Binding a greasy groove with a charged rim: a minibinder against an EVE domain protein

How does a small protein hold on to a surface that is oily in the middle and charged at the edges? The target is an EVE domain-containing protein from Bacteroidota, and the sequence below may be only one domain of it. The binder is a 71-residue minibinder. Every structure and every outcome here is a structure prediction model's opinion of the interface; nothing has been measured in a laboratory.

Target sequence: MCSMHSGAHNLEHLTKHASLAVGVRRSELREGDVLMLYTRNSVYTARFLGKGRFAVTGGWFDLNTGSPDEIAITGSTWGGKCIHRELVASPGMRVEFGNRVVTSVLQRVVRIPATLLN

Starting design: MRAELEALLRVSPGARDFYRQLLEKMYRLRSLRRAQETEEVRGTFRSASGVVIVLVFPSPGSPDFRIEISQ

The predicted pose of the binder on its target:
Amino acid sequence: MCSMHSGAHNLEHLTKHASLAVGVRRSELREGDVLMLYTRNSVYTARFLGKGRFAVTGGWFDLNTGSPDEIAITGSTWGGKCIHRELVASPGMRVEFGNRVVTSVLQRVVRIPATLLN
Amino acid sequence: MRAELEALLRVSPGARDFYRQLLEKMYRLRSLRRAQETEEVRGTFRSASGVVIVLVFPSPGSPDFRIEISQ
């Protein structure tokens, strides 16, 4: 991991961890899918609108009424210099949004396919 | 900054070639530009497994960088 663990942090380790990471990948999403992102004290709900855009509620967004209607998710980070842009959300990591808001560490991630939301 | 980059790259043979090329690129761009420029410098490392790691520097002489991972 990128400086998240004491010990060696090199390209070989980054490559290995990136290929083995679990979570919701950007390529898996279909328009209308909903992600439930559970942190220790908050739940974020993110509806995928297509073209990399999400309608997000919960957490920080509940406390900031001027936030945008649509926002990108940049990727998943451990909090340092490194971001995994293909992982939209991963348990044990933090989600970074396009407005630079970063969640606390995710406890659980649930994807609800649009087909189940009829 | 340089210590973090060297630690990231020093233990992998492929990373040494990438590091040398990245430094040469940064030196070349810096020598060609006298004015303060905010043009990003990106160095791309692609593993045999298809994982792509991009080091992103805000400018050619920047002490800071971000690491972007994709596949």
């Amino acid at each position: 991991m990128c400086s998240m663990h004491s010990g060696a942090h090199n390209l070989e380790h980054l490559t290995k961890h990136a290929s083995l990471a679990v979570g919701v990948r950007r390529s898996e999403l279909r328009e209308g899918d909903v992600l439930m992102l559970y942190t220790r004290n908050s739940v974020y709900t993110a509806r995928f609108l297509g073209k990399g855009r999400f309608a997000v509620t919960g957490g920080w967004f509940d406390l900031n009424t001027g936030s945008p209607d649509e926002i990108a998710i940049t990727g998943s980070t451990w909090g340092g210099k490194c971001i995994h842009r293909e992982l939209v959300a991963s348990p044990g990591m933090r989600v970074e949004f396009g407005n630079r808001v970063v969640t606390s560490v995710l406890q659980r991630v649930v994807r609800i396919p649009a087909t189940l939301l009829n | 900054m340089r210590a973090e980059l060297e630690a990231l790259l020093r233990v992998s043979p492929g990373a040494r070639d990438f590091y040398r090329q990245l430094l040469e690129k940064m030196y070349r761009l810096r020598s060609l530009r006298r004015a303060q420029e905010t043009e990003e410098v990106r160095g791309t490392f692609r593993s045999a497994s298809g994982v792509v790691i991009v080091l992103v520097f805000p400018s050619p002489g920047s002490p800071d960088f971000r690491i972007e991972i994709s596949q």

The target offers a helix bearing Leu11, Leu14, Thr15 and Ala18, beside a strand bearing Cys82, Ile83 and His84. Around them lie the charges of Lys81, Arg85, Glu96 and Arg100. The greasy patch asks for nonpolar side chains, the strand offers backbone hydrogen bonds, and the rim asks for opposite charges. The starting design lays its first helix and loop near target Asn10 and Leu11, and pairs its third strand with the target's strand. It is the first "current lead", the design against which each mutant is compared.

1. Problem: On the binder's third strand, Arg66 lies against target Ile83 and forms a salt bridge with target Glu96. Ile69 touches target Leu14, Cys82 and His84, while its backbone hydrogen-bonds with target Ile83 and Arg85. What does the mutant Arg66→Ile + Ile69→Gln do? Solution: Predicted affinity decreases, and the current lead stays. The model cannot place this mutant with confidence, so no new contacts can be read. A likely reason is that one mutation removes a paired charge and the other puts a polar group on a greasy patch, though their shares cannot be separated.

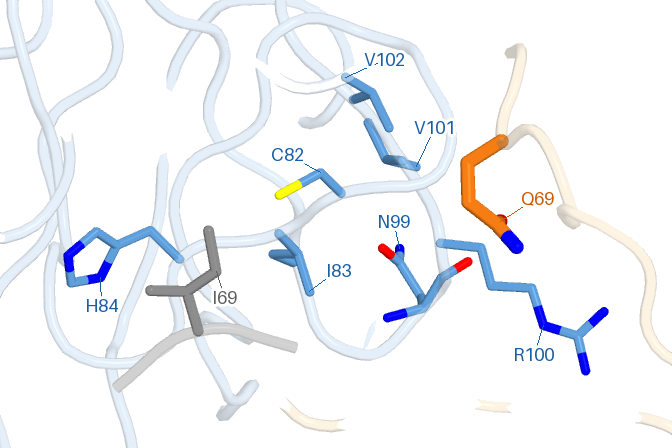
Ile69→Gln, laid onto the earlier design's pose, with the old side chain gray, the new one orange and target residues Cys82, Ile83, His84, Asn99, Arg100, Val101 and Val102 blue. Throughout, dashed lines are the polar contacts of just the one model drawn; the text follows the consensus of the predictions, so the two can differ.

2. Problem: Val51, on the binder's second strand, rests on target Thr15. Glu68, on the third strand, lies against target Ile83 and Arg85. Consider Val51→Lys + Glu68→Ile: a charge arrives at one place and leaves another. Solution: For this mutant, predicted affinity decreases, so the current lead is unchanged. Again the model finds no placement it trusts. The loss of a negative charge near target Arg85 may contribute, but the pair was tested only together.

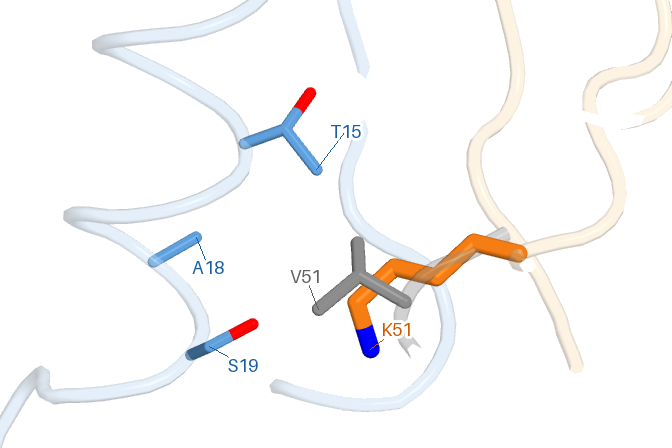
Val51→Lys, with target residues Thr15, Ala18 and Ser19.

3. Problem: Ser47, on the binder's first strand, makes only slight contact with target Thr15. Ile67, on the third strand, sits against target Leu14 and Cys82, and its backbone hydrogen-bonds with target Lys81 and Ile83. How does Ser47→Ile + Ile67→Gln fare? Solution: Predicted affinity decreases, and the current lead is kept. With no reliable pose, the new side chains' contacts are unknown. One inference is that glutamine's polar amide suits the surface around target Leu14 poorly, but the mutation at Ser47 may share the blame.

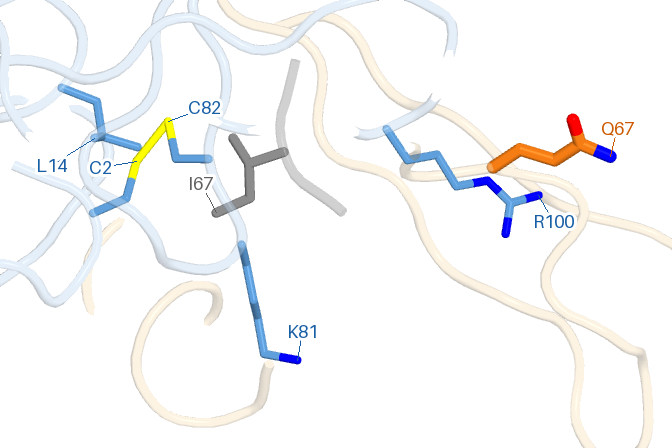
Ile67→Gln, laid onto the earlier design's pose, with target residues Cys2, Leu14, Lys81, Cys82 and Arg100.

4. Problem: Val11, in the loop after the binder's first helix, touches target Asn10. What does one extra carbon bring in the mutant Val11→Ile? Solution: Predicted affinity holds about level, so the mutation is not carried forward. Ile11 still touches target Asn10, and elsewhere the binder's Ile53 gains contact with target Thr15. The two side chains are both nonpolar and close in size, which probably explains the small effect.

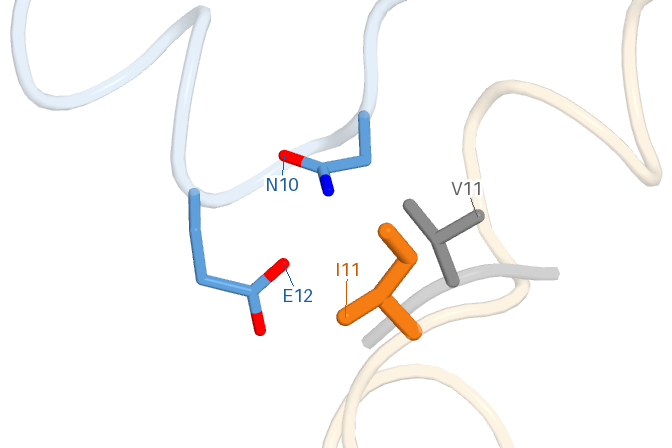
Val11→Ile, with target residues Asn10 and Glu12.

5. Problem: Leu8, on the binder's first helix, covers target Asn10 and Leu11 and shares a backbone-to-backbone hydrogen bond with target Leu11. Ser49, in a loop, only grazes target Thr15. Now take Leu8→His + Ser49→Ala. Solution: Predicted affinity decreases; the current lead remains. The model loses confidence in where this mutant sits. Histidine is more polar than leucine and so probably a poorer partner for target Leu11, although Ser49→Ala came with it.

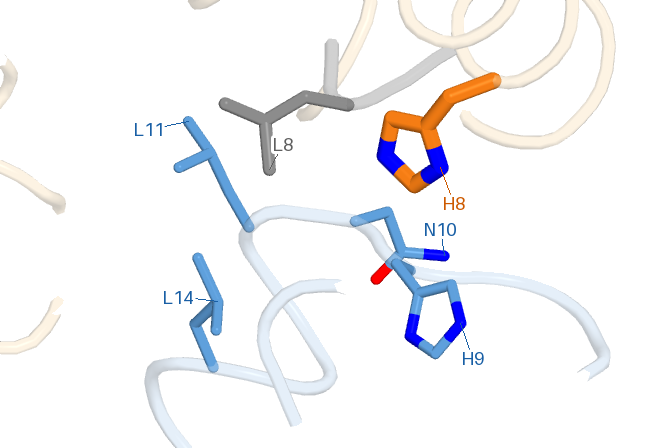
Leu8→His, laid onto the earlier design's pose, with target residues His9, Asn10, Leu11 and Leu14.

6. Problem: Return to the loop, where Val11 touches target Asn10 and its neighbor Ser12 has no steady contact with the target. What if the nonpolar side chain moves one place along, as Val11→Gly + Ser12→Val? Solution: Predicted affinity increases, and this mutant becomes the current lead. Val12 now reaches target Asn10, Leu11 and Glu12, while Gly11 lies only lightly against target Glu12. The backbone of the binder's Arg10 also gains a hydrogen bond to target Asn10. The new nonpolar contact with target Leu11 plausibly helps, but the two mutations were not tested apart.

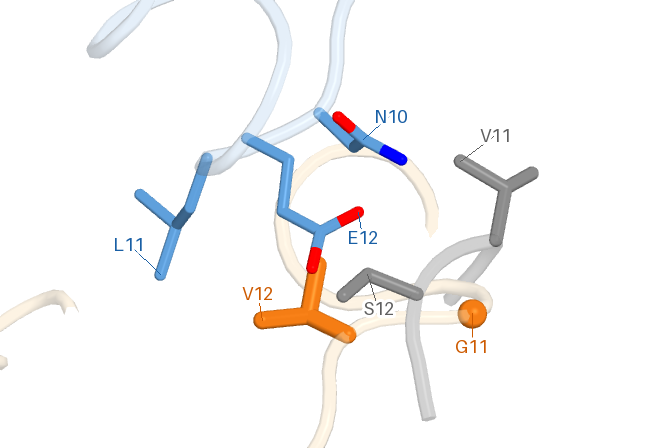
Val11→Gly + Ser12→Val, with target residues Asn10, Leu11 and Glu12.

7. Problem: In the current lead, Ile67 touches target Leu14, Lys81 and Cys82, and Ile69 touches target Ala18, Cys82 and His84. Both also hydrogen-bond through their backbones to the target's strand. Can the mutant Ile67→Glu + Ile69→Val profit from a negative charge near target Lys81? Solution: Predicted affinity decreases, and the current lead stands. No dependable pose emerges, so any pairing with target Lys81 goes unseen. The likely cost is a charge set against nonpolar target Leu14, with the part played by Ile69→Val left open.

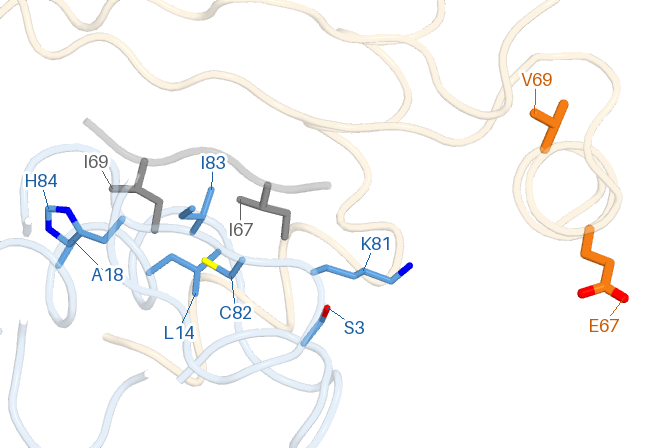
Ile67→Glu + Ile69→Val, laid onto the earlier design's pose, with target residues Ser3, Leu14, Ala18, Lys81, Cys82, Ile83 and His84.

8. Problem: Phe45, on the binder's first strand, lies against target Leu11. What changes when one aromatic side chain replaces another, in Phe45→Trp? Solution: Predicted affinity increases, and the mutant becomes the current lead. The listed contact is the same, with Trp45 still against target Leu11. Tryptophan's larger aromatic surface may cover that leucine better. Because this mutation was made alone, the predicted gain belongs to it.

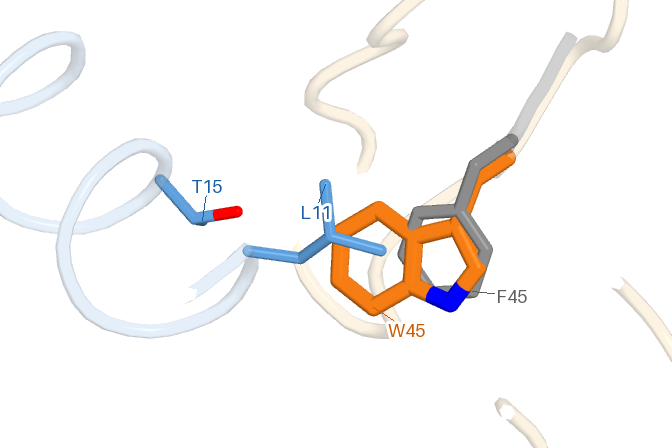
Phe45→Trp, with target residues Leu11 and Thr15.

9. Problem: Leu8 still covers target Asn10 and Leu11 and keeps its backbone hydrogen bond with target Leu11. If a bigger aromatic is tried here too, as Leu8→Phe, what follows? Solution: Predicted affinity decreases sharply, and the current lead is retained. Phe8 keeps the old contacts and adds target Leu14; the binder's Arg66 and Ile69 also gain contacts, with target Ile83 and Leu14. Yet Glu4 loses its salt bridge with target Lys81, Arg10 its backbone hydrogen bond to target Asn10, and Val12 its touch on target Asn10. The bulkier ring probably unsettles its neighbors.

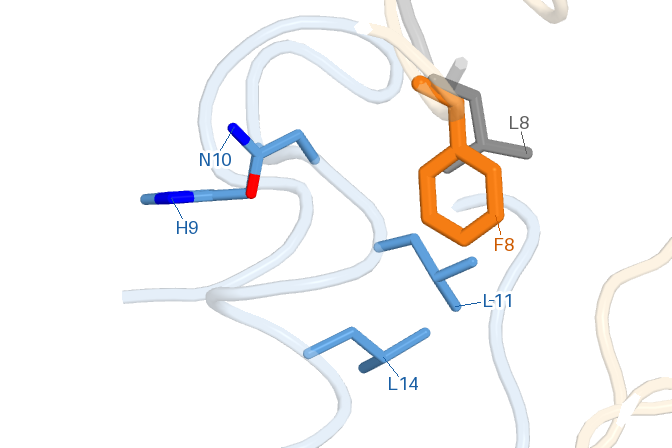
Leu8→Phe, with target residues His9, Asn10, Leu11 and Leu14.

10. Problem: Ala7, on the first helix, is only lightly in contact with target His9 and Asn10, and Thr38, in a loop, has no steady contact. What does Ala7→Glu + Thr38→Ser achieve? Solution: Predicted affinity is about the same, and neither mutation is carried forward. Glu7 now rests against target His9, while Ser38 remains without steady contact. The added touch seems to count for little at this edge.

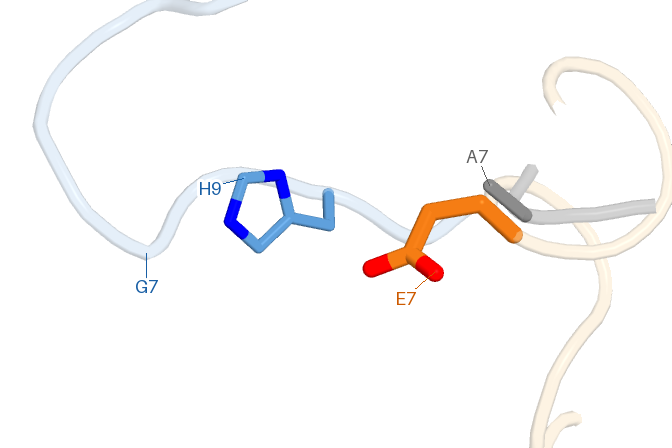
Ala7→Glu, with target residues Gly7 and His9.

11. Problem: Val12 touches target Asn10, Leu11 and Glu12. Ile69 touches target His84 and holds its backbone hydrogen bonds with target Ile83 and Arg85. Consider Val12→Asn + Ile69→Leu. Solution: Predicted affinity decreases by a wide margin, so the current lead is untouched. Asn12 keeps only a slight contact with target Glu12. Leu69 retains the backbone bonds and reaches target Leu14, and Ile53 gains target Thr15, but Ile67 loses target Leu14 and Lys81. Trading a nonpolar side chain for a polar one beside target Leu11 is a plausible cost, though Ile69→Leu may matter as well.

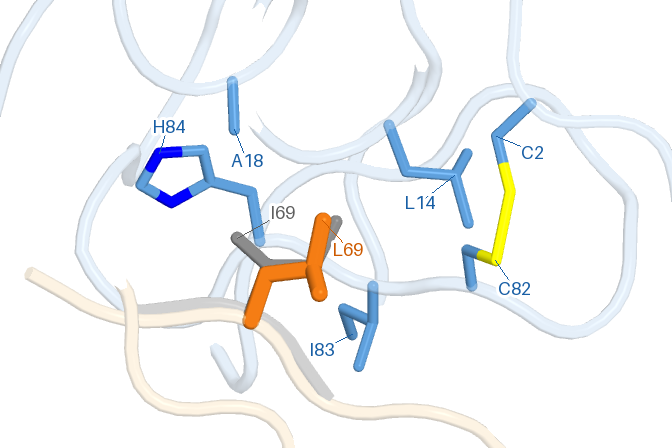
Ile69→Leu, with target residues Cys2, Leu14, Ala18, Cys82, Ile83 and His84.

12. Problem: Ala7 still makes only light contact with target His9 and Asn10. What does Ala7→Glu do without a companion? Solution: Predicted affinity stays level, and the current lead does not change. Glu7 lies against target Ala8 this time. A charge gains little from a nonpolar alanine, which may be why the contact brings no advantage.

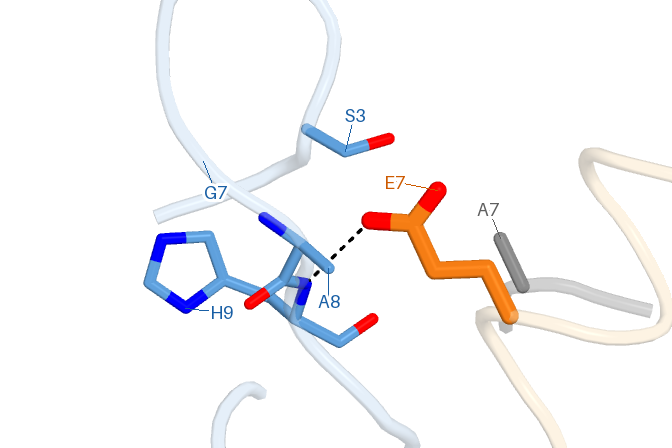
Ala7→Glu, with target residues Ser3, Gly7, Ala8 and His9.

13. Problem: Ile67 touches target Leu14, Lys81 and Cys82 and pairs through its backbone with target Lys81 and Ile83. Gln71, near the chain's end, hydrogen-bonds to target Arg25 and His84. How much is lost in Ile67→Thr + Gln71→His? Solution: Predicted affinity is roughly unchanged, and the current lead carries on. Thr67 keeps the backbone bonds and touches target Cys2 and Cys82, while His71 only skims target Glu86. The binder's Glu4, Val51 and Ile69 gain target Met1, Ala18 and Leu14 respectively; Phe65 lets go of target Lys81. These gains may offset the losses.

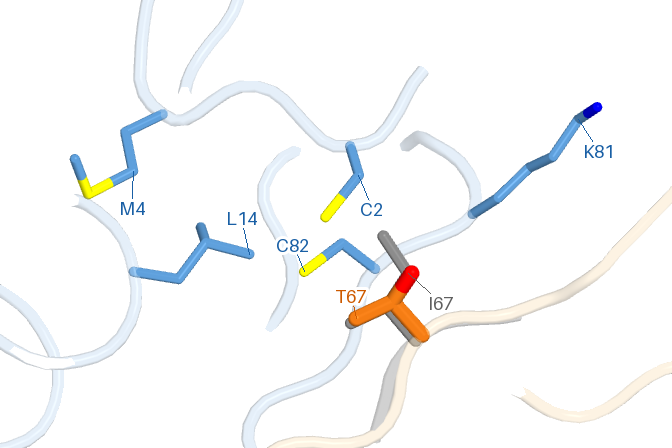
Ile67→Thr, with target residues Cys2, Met4, Leu14, Lys81 and Cys82.

14. Problem: Might Ala7, so lightly in contact with target His9 and Asn10, do better as a larger nonpolar residue, in Ala7→Leu? Solution: Predicted affinity does not move appreciably, and alanine stays in the current lead. Leu7 has only slight contact with target Met1, His9 and Asn10. The extra bulk apparently finds little surface to cover.

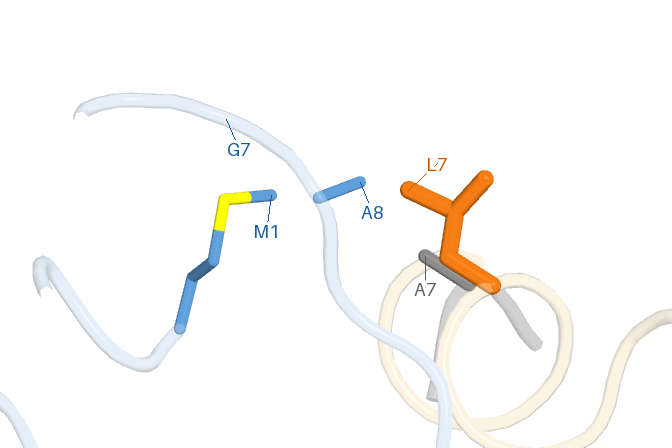
Ala7→Leu, with target residues Met1, Gly7 and Ala8.

15. Problem: Glu4, on the first helix, forms a salt bridge with target Lys81, and Ile67 touches target Leu14, Lys81 and Cys82. What becomes of Glu4→Arg + Ile67→Val? Solution: Predicted affinity remains about the same; the current lead is kept. Arg4 lies loosely near target Cys2, Gly80 and Lys81, and Val67 touches target Cys2 and Cys82 with its backbone bonds intact. Phe65 loses target Lys81, and the binder's Arg66 no longer sits close to the like charge of target Arg100. With a salt bridge gone, a loss might be expected, and the contacts do not settle why none appears.

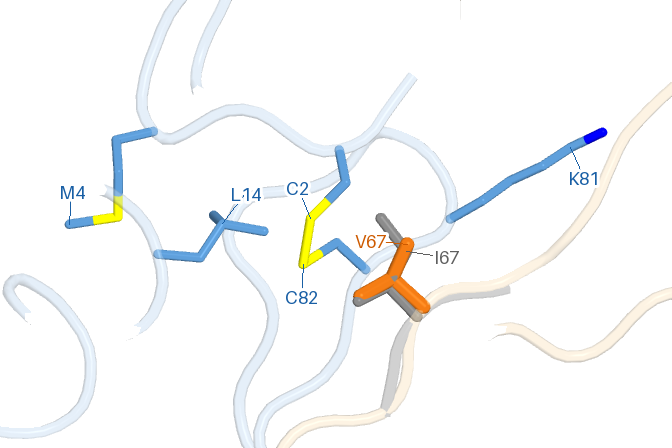
Ile67→Val, with target residues Cys2, Met4, Leu14, Lys81 and Cys82.

16. Problem: Leu8 covers target Asn10 and Leu11 and hydrogen-bonds through its backbone to target Leu11; Leu9 beside it also touches target Leu11. Now try Leu8→Glu + Leu9→Ile. Solution: Predicted affinity decreases severely, and the current lead holds its place. The model offers no trustworthy pose. A charge facing target Leu11 is the more obvious suspect, but Leu9→Ile cannot be cleared by this trial.

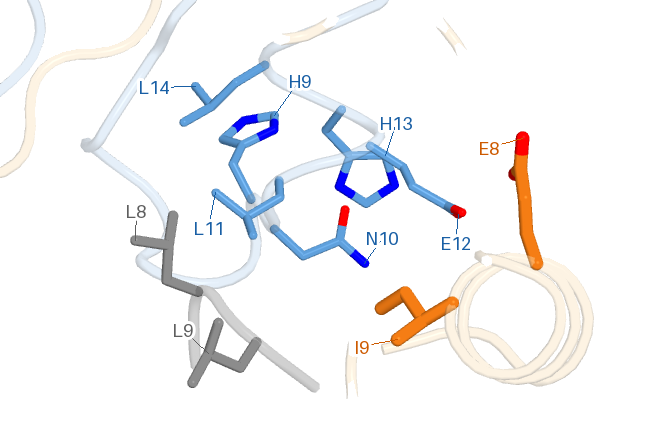
Leu8→Glu + Leu9→Ile, laid onto the earlier design's pose, with target residues His9, Asn10, Leu11, Glu12, His13 and Leu14.

17. Problem: Ile69 touches target His84 and hydrogen-bonds through its backbone with target Ile83 and Arg85. What does a long, positively charged side chain do there, in Ile69→Lys? Solution: Predicted affinity decreases steeply, leaving the current lead in place. Confidence in the pose disappears. Here a single mutation bears the whole effect, and the likely reason is a positive charge in a mostly nonpolar spot with target Arg85 nearby.

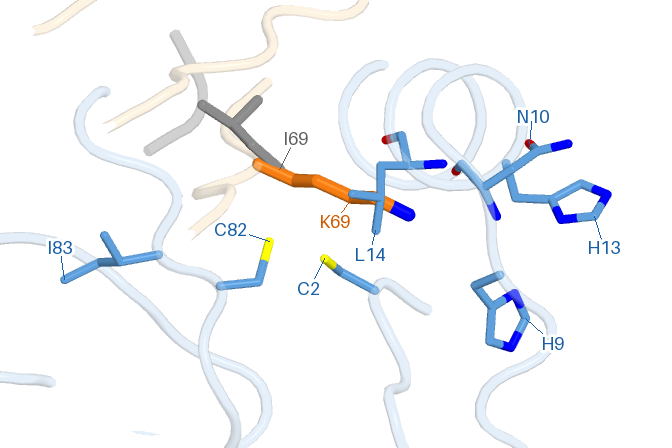
Ile69→Lys, laid onto the earlier design's pose, with target residues Cys2, His9, Asn10, His13, Leu14, Cys82 and Ile83.

18. Problem: Ala7 is in light contact with target His9 and Asn10, and Leu9 lies against target Leu11. What does the mutant Ala7→Glu + Leu9→Val do? Solution: Predicted affinity increases, and both mutations enter the current lead. Glu7 rests on target Ala8, while Val9 touches target Leu11 less than leucine did. Since Ala7→Glu alone left this same lead level, the gain seems to need Leu9→Val, by itself or in combination. The contacts do not show why a smaller side chain helps.

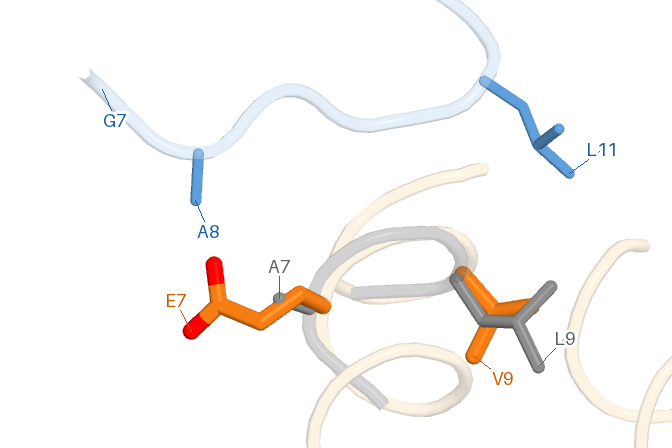
Ala7→Glu + Leu9→Val, with target residues Gly7, Ala8 and Leu11.

19. Problem: Gly11 lies lightly against target Glu12, and Ile53, on the second strand, touches target Leu11 and Leu14. Is there room for two aromatics, as Gly11→Tyr + Ile53→Phe? Solution: Predicted affinity decreases drastically, and the current lead survives. The model cannot settle the mutant at the site. Both new side chains are much larger than the old ones, so crowding is a fair inference, but which one causes it is unresolved.

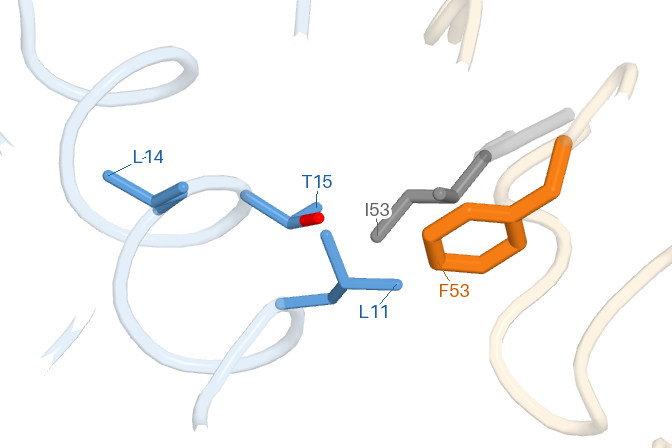
Ile53→Phe, with target residues Leu11, Leu14 and Thr15.

The best design overall is therefore the mutant from the eighteenth trial. It carries Ala7→Glu, Leu9→Val, Val11→Gly, Ser12→Val and Phe45→Trp, and its predicted affinity is far higher than the starting design's.

Final design: MRAELEELVRGVPGARDFYRQLLEKMYRLRSLRRAQETEEVRGTWRSASGVVIVLVFPSPGSPDFRIEISQ

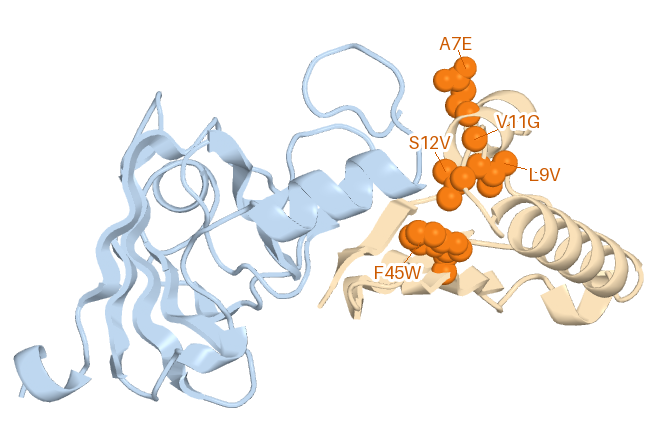
The whole final complex, with the target pale blue, the binder pale orange and the side chains that differ from the start shown as orange spheres.

What does this target want from a binder? The predictions favor nonpolar side chains over the target's Leu11 and Leu14, set beside a strand that pairs with the backbone of target Lys81, Ile83 and Arg85. At binder position 8, leucine is preferred: phenylalanine alone does badly, and histidine and glutamate fail in pairs. Position 45 favors tryptophan over phenylalanine. Position 12 appears to suit valine, though its gain arrived with Gly11 and asparagine's loss came with a second mutation.

On the third strand, isoleucine at position 69 is the safest choice. Lysine fails there by itself, while glutamine, valine and leucine fail only in company. Position 67 is more forgiving: valine and threonine hold level in pairs, whereas glutamine and glutamate appear in losing ones.

At the rim, the final model pairs the binder's Glu4 and Asp64 with target Lys81, Arg66 with target Glu96, and Glu68 with target Arg85. Matching these charges is sensible, but the trials do not prove each one essential, and Glu4→Arg held level alongside another mutation. Position 7 tolerates alanine, glutamate or leucine, and valine at position 9 is favored only alongside Glu7. What the predictions advise against most clearly is a charge at position 69 or extra bulk at position 8; large aromatics at positions 11 and 53 together also look unwise.